The target is Ypar15, from Gammaproteobacteria.

Target sequence: MSRVITLLALLLIPSLTNAESACELPEHLCKAQSEYERADKDLNETYQKIIAKIKSGDFDDGLVSRVEITESLRESQRSWLKFKQDNCSAYYKLYSGGTSRNGDLMACQSEMTIERTNFLKATYIELKVIGI

Starting nanobody binder, numbered sequentially rather than by an antibody scheme: QVKLQQSGGGLVQPGGSLRLSCAASESLFLFDAAGWYRQAPGNQRELVATIKRFGKTNYADSVKGRFTISRDNAKNTVYLQMNNLEPGDTAVYYCNLVLRITDDDSDEYWGQGTQVTVSS

This is the structural model for those sequences.
């Protein structure tokens, strides 16, 4: 009798894999969430690394103070975020007919976020001249 | 620019319930988080609850277990369900949407405010 109960308990906890996904959204939104969160995390880490490089004096050889560099970068990031919102909102309105539109909006934001991260890495970490 | 329209406040007796609504003119997925704040006369505005883009919530200690923040992504609307209301909950309630620029810098977009009054 006790051995049968053990097998029944295992059947009552099936699909731990499904419960472990932790995503209650439609599948395409769950994918979009994962991609966006990864892209956003990479951007924020890159941005903070650049702030740390400014604070450590890596750019002190120039004519512009650490404060001026930091403020220009911060304003650049603010403008980029506003542009991302407007750009992806326009894209969303263009393709507004389907059940996947919120996933497409998130994909737009993820792609722009990846591109921004690549630009910041090239410009401030790898110190490439823009246009090379 | 996003516009936030609030509704659902009013007068209620202690122990009662209200549901506040905050309808956005743009998709909630464009923003990092939404929140509810409150301000009683003569006091500073204080955080009540937040909900991140993908559903993670946080609450002020004074409202935990009584208030629930939620969002309806199809209607682009953020809700605050307020249960077991107390006179100390009397305030103007504001919703916002947050666009994070850096870990320490954000833009915020605010609703017009909704009066909640809890009186015996």
């Amino acid at each position: 009798m006790s051995r049968v109960i053990t097998l029944l308990a295992l059947l009552l906890i099936p699909s731990l894999t499904n419960a472990e996904s932790a995503c209650e959204l439609p599948e395409h939104l769950c994918k979009a969430q994962s991609e966006y969160e990864r892209a956003d995390k990479d951007l924020n880490e890159t941005y903070q690394k650049i702030i740390a490089k400014i604070k450590s004096g890596d750019f002190d050889d120039g004519l512009v103070s650490r404060v001026e560099i930091t403020e220009s970068l911060r304003e650049s990031q603010r403008s980029w975020l506003k542009f991302k919102q407007d750009n992806c909102s326009a894209y969303y309105k263009l393709y507004s007919g389907g059940t996947s539109r919120n996933g497409d909006l998130m994909a737009c934001q993820s792609e722009m976020t990846i591109e921004r991260t690549n630009f910041l890495k090239a410009t401030y970490i790898e110190l490439k001249v823009i246009g090379i | 620019q996003v516009k936030l329209q609030q509704s659902g406040g009013g007068l209620v007796q202690p122990g009662g319930s209200l549901r506040l609504s905050c309808a956005a003119s743009e998709s909630l997925f464009l923003f990092d988080a939404a929140g509810w704040y409150r301000q009683a006369p003569g006091n500073q505005r204080e955080l009540v609850a937040t909900i991140k883009r993908f559903g993670k919530t946080n609450y002020a200690d004074s409202v935990k277990g009584r208030f629930t923040i939620s969002r309806d992504n199809a209607k682009n609307t953020v809700y605050l369900q307020m249960n077991n209301l107390e006179p100390g909950d009397t305030a103007v309630y504001y919703c916002n949407l947050v666009l994070r620029i850096t870990d320490d810098d954000s833009d915020e977009y605010w609703g017009q405010g909704t009066q909640v009054t809890v009186s015996s």

Every structure and outcome here is a computer prediction, with nothing measured in a laboratory.

Round 1. The binder's Glu26 hydrogen-bonds to target Ser89 and forms a salt bridge with Lys93, while its Arg100 pairs with target Asp40. How does Glu26Gln + Arg100Phe compare with the starting design, the first incumbent?

Result: It ranks lower and is dropped. No reliable binding pose emerges. Removing two salt bridges is the likely cause, though neither replacement can be blamed alone.

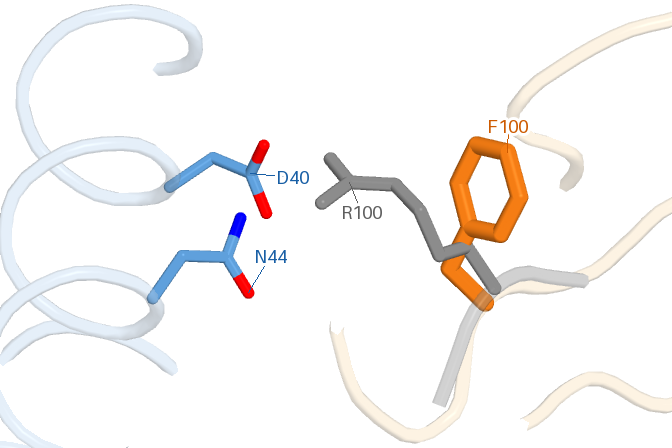
Arg100Phe is overlaid on the earlier pose, with the old side chain gray, the new one orange, and target Asp40 and Asn44 blue. Here and below, any dashes link polar atoms that lie close in one sampled model; a bond that most other predictions lack is treated as absent in the text.

Round 2. Binder Arg53 hydrogen-bonds to target Tyr36 and rests against both it and Met106. What does Arg53Lys do?

Result: The variant ranks higher and becomes the incumbent. Lys53 lies near the similarly charged target Lys84, which hardly explains a gain. However, the binder shifts: its Glu26 trades target Ser89 and Lys93 for a salt bridge with Lys82, its Ser27 hydrogen-bonds to Gln85, its Leu30 meets Leu81, and its Phe29 leaves Asn102. The benefit may come from this reseating.

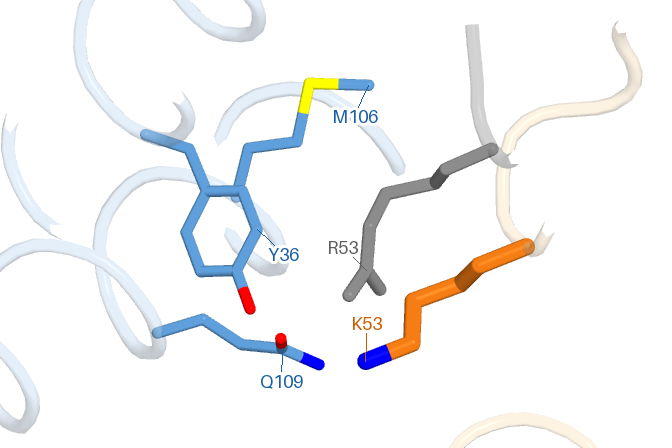
Arg53Lys is shown with target Tyr36, Met106 and Gln109.

Round 3. Binder Ile101 sits against target Arg74, Gln77 and Arg78. How does Ile101Tyr fare?

Result: It ranks far lower, so isoleucine stays. Tyrosine contacts target Leu43, Asn44, Tyr47, Gln77 and Leu81 in a shifted pose. Binder Lys53 and Phe54 gain contacts around target Asp40, but Phe54 loses Met106, and binder Thr102 loses Asn44 and Tyr47. The ring is probably too bulky for the original fit.

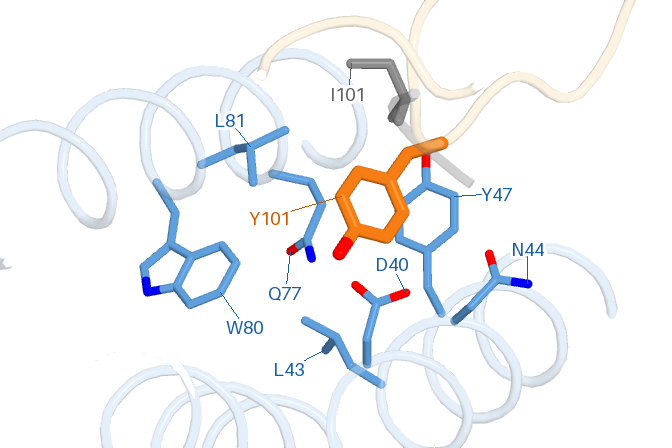
Ile101Tyr appears among target residues including Asn44, Tyr47, Gln77 and Leu81.

Round 4. What follows from Ser106Gly, at a binder position that only grazes target Arg74?

Result: The design falls far lower in rank, and the incumbent stands. No dependable pose is found. So faint a contact cannot explain this; glycine may make CDR3, the third binding loop, too flexible.

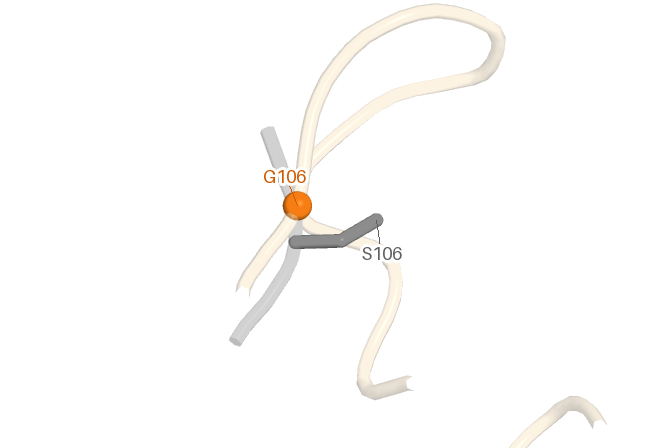
Ser106Gly is overlaid on the earlier pose, with no target residue near enough to draw.

Round 5. Binder Arg100 still forms its salt bridge with target Asp40. Where does Arg100Thr rank?

Result: Lower, and arginine is kept. Threonine merely brushes target Leu81, the pose moves, and binder Asp104 loses its hydrogen bond to target Gln48. Pairing with Asp40 appears to take a long, positive side chain.

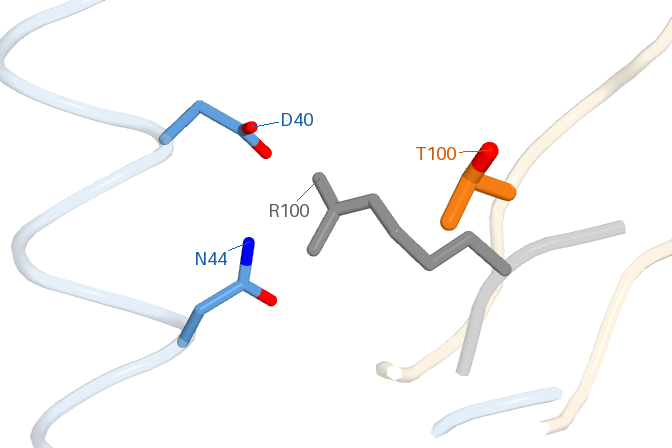
Arg100Thr is shown with target Asp40 and Asn44.

Round 6. Binder Phe29 now makes only light contact with target Gln85. What is the effect of Phe29Gln?

Result: Ranking higher, this design takes over as incumbent. Glutamine lightly touches target Gln85 and Leu105, and binder Ser27 loses its hydrogen bond to Gln85. These contacts do not account for the gain, though a polar residue may suit this marginal position better than a ring with little to rest on.

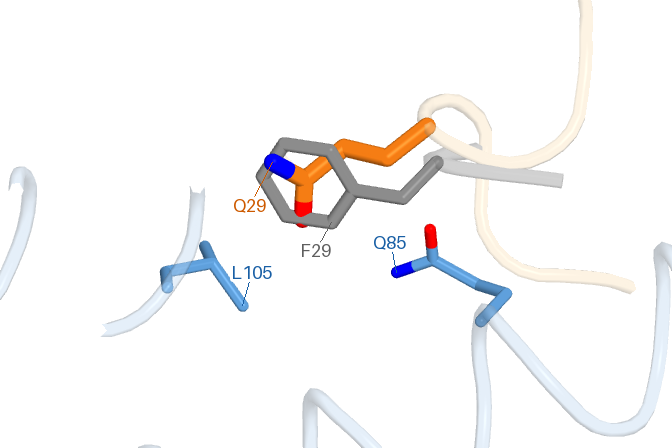
Phe29Gln appears beside target Gln85 and Leu105.

Round 7. Binder Leu30 lies against target Leu81 and Gln85. What happens with Leu30Gly?

Result: The variant ranks lower and is set aside. Glycine keeps only a faint contact with Gln85, and binder Lys53 again approaches the positive target Lys84. Losing leucine's nonpolar packing is the probable cost.

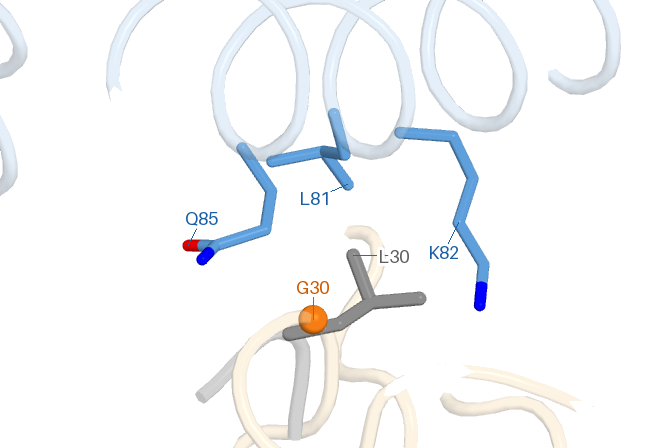
Leu30Gly is shown with target Leu81, Lys82 and Gln85.

Round 8. Binder Phe54 rests on target Gln33 and Tyr36, and binder Asp105 lies against target Arg74 in a salt bridge. How does Phe54Val + Asp105Ser compare?

Result: It ranks far lower, leaving the incumbent in place. The binder cannot be placed with confidence. The missing ring, the missing charge or both could be responsible.

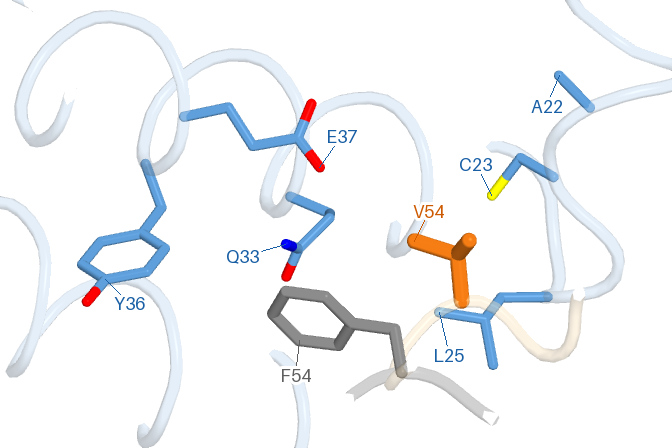
Phe54Val appears with target residues including Gln33, Tyr36 and Glu37.

Round 9. Binder Ile101 touches target Gln77 and two arginines, Arg74 and Arg78. What does Ile101Glu bring?

Result: A far lower rank, and the replacement is discarded. There is no convincing pose. Although glutamate complements the arginines' charge, this position probably packs against their hydrocarbon stems, where burying a carboxylate is costly.

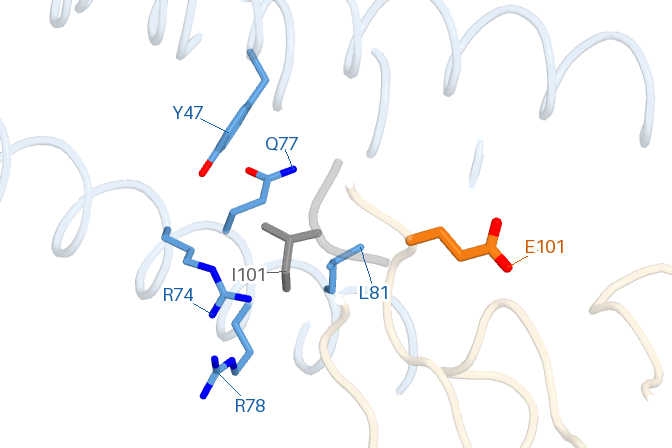
Ile101Glu is overlaid on the earlier pose among target Tyr47, Arg74, Gln77, Arg78 and Leu81.

Round 10. Target Arg74 forms a salt bridge with binder Asp105 and just reaches binder Ser106. How does Asp105Pro + Ser106Asn fare?

Result: The pair ranks far lower and is not kept. Its pose is uncertain. Proline removes a negative charge and restricts the backbone, either of which might unseat the loop, but asparagine could also contribute.

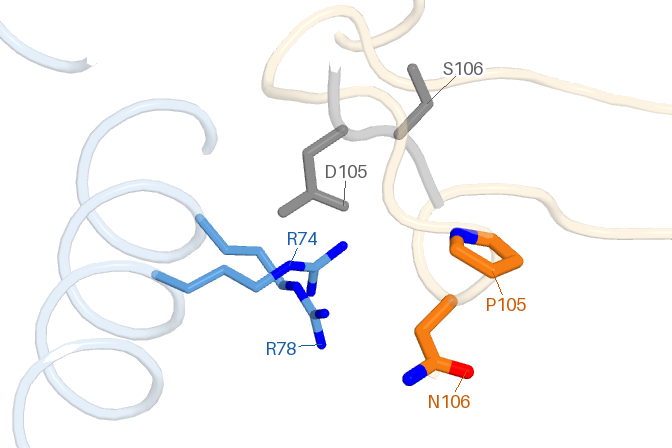
Asp105Pro + Ser106Asn is overlaid on the earlier pose beside target Arg74 and Arg78.

Round 11. What comes of Leu30Asn, which changes the binder side chain resting on target Leu81 and Gln85?

Result: Leucine stays, as the variant ranks far lower. Asparagine only skims target Lys82, Gln85 and Asp86, and binder Phe54 loses target Gln33. Together with the glycine result, this suggests that position 30 needs nonpolar bulk, which a polar group of similar size cannot supply.

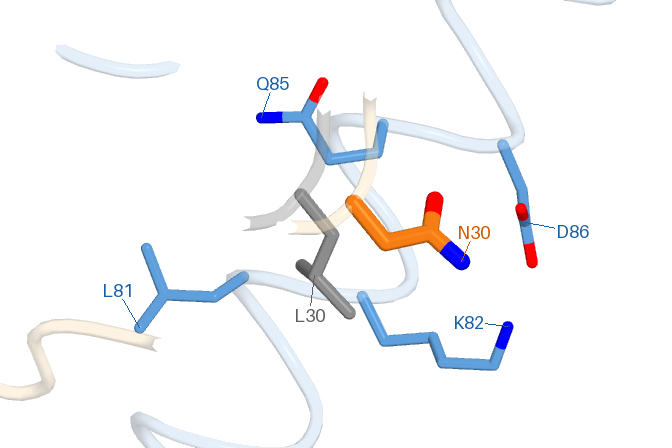
Leu30Asn is shown with target Leu81, Lys82, Gln85 and Asp86.

Round 12. Binder Asp107 forms salt bridges with target Arg74 and Arg78, both of which binder Ile101 touches along with Gln77. Where does Ile101Gln + Asp107Trp land?

Result: It ranks far lower than the incumbent, which carries on. No trustworthy pose is predicted. Nonpolar packing and charge pairing may both suffer, and their shares cannot be separated.

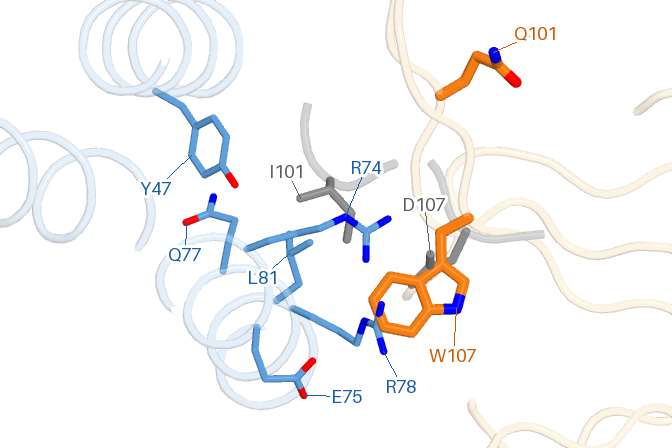
Ile101Gln + Asp107Trp is overlaid on the earlier pose near target residues including Arg74, Gln77 and Arg78.

Round 13. Binder Thr102 hydrogen-bonds to target Asn44 and Gln48 and leans on Tyr47. What does Thr102Val do?

Result: It ranks far lower and is dropped. Valine keeps the Tyr47 contact but makes neither hydrogen bond, and the pose shifts. A methyl in place of the hydroxyl may sit poorly beside the two polar amides.

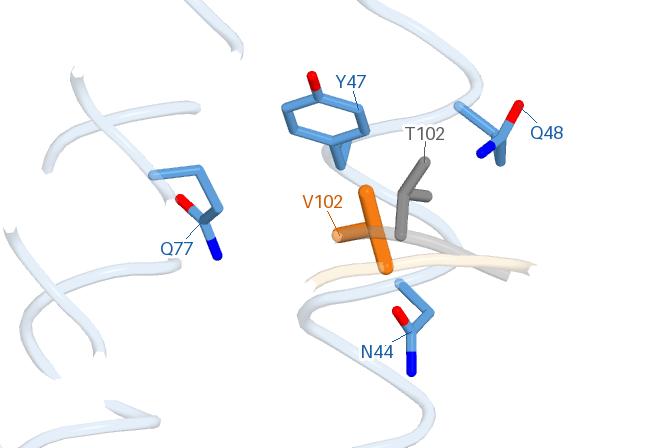
Thr102Val appears with target Asn44, Tyr47, Gln48 and Gln77.

Round 14. Binder Asp103 nestles against target Asn44, with both backbone and side-chain hydrogen bonds. How does Asp103Gln compare?

Result: The rank is lower, so aspartate remains. Glutamine makes only glancing contact with target Asn44 and Gln48. Its longer, neutral side chain probably misses the geometry those bonds require.

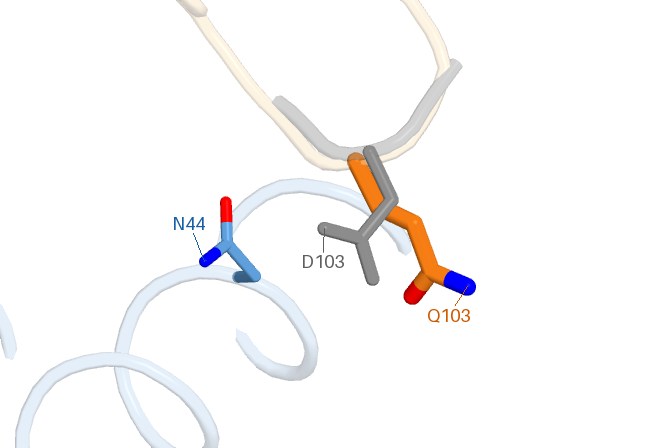
Asp103Gln is shown beside target Asn44.

Round 15. Binder Thr102 hydrogen-bonds to target Asn44 and Gln48 and touches Tyr47, while binder Glu108 has no consistent target contact. What happens with Thr102Ser + Glu108His?

Result: The pair ranks higher and is carried forward. Serine keeps the Tyr47 contact without either hydrogen bond, and His108 finds no steady partner. The contacts do not explain the gain, and neither replacement can take sole credit. The two bonds seem dispensable, so valine's problem may have been its nonpolar bulk.

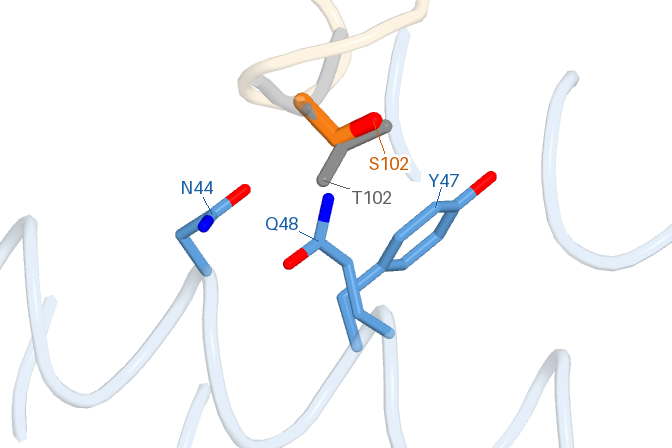
Thr102Ser appears with target Asn44, Tyr47 and Gln48.

The best design overall carries Phe29Gln + Arg53Lys + Thr102Ser + Glu108His. It ranks far higher than the start, and its interface is predicted with confidence.

Final sequence: QVKLQQSGGGLVQPGGSLRLSCAASESLQLFDAAGWYRQAPGNQRELVATIKKFGKTNYADSVKGRFTISRDNAKNTVYLQMNNLEPGDTAVYYCNLVLRISDDDSDHYWGQGTQVTVSS

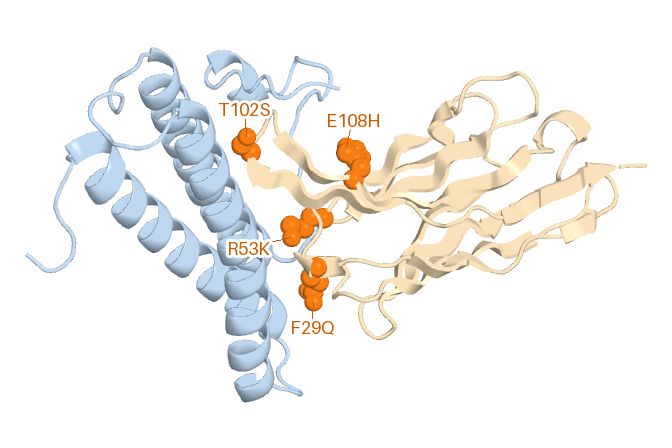
The whole final complex shows the target in pale blue and the binder in pale orange, with side chains that differ from the start as orange spheres.

On this largely helical site, the predictions favor a binder anchored by CDR3. They favor a positive Arg100 facing target Asp40, a medium-sized nonpolar Ile101 against target Tyr47, Arg74, Gln77 and Arg78, and a small hydroxyl-bearing residue at 102 beside Tyr47. Binder Asp103 and Asp104 hydrogen-bond to target Asn44 and Gln48 respectively, while binder Asp105 and Asp107 complement the positive patch of target Arg74 and Arg78.

Elsewhere, the modelled interface uses the binder's nonpolar Leu30 against target Leu81, Lys82 and Gln85, and its aromatic Phe54 against target Gln33, Tyr36, Glu37 and Met106. Salt bridges join binder Glu26 to target Lys82 and binder Lys56 to target Glu20. Lysine is preferred to arginine at binder position 53, and glutamine to phenylalanine at 29. The evidence is weaker for positions 26, 54, 105 and 107, changed only in pairs, and for 56 and 104, never changed.

The predictions argue against a large ring or an acid at binder position 101, valine at 102, glutamine at 103, glycine at 106, a tiny or polar residue at 30, and removing the charges that pair CDR3 with the target.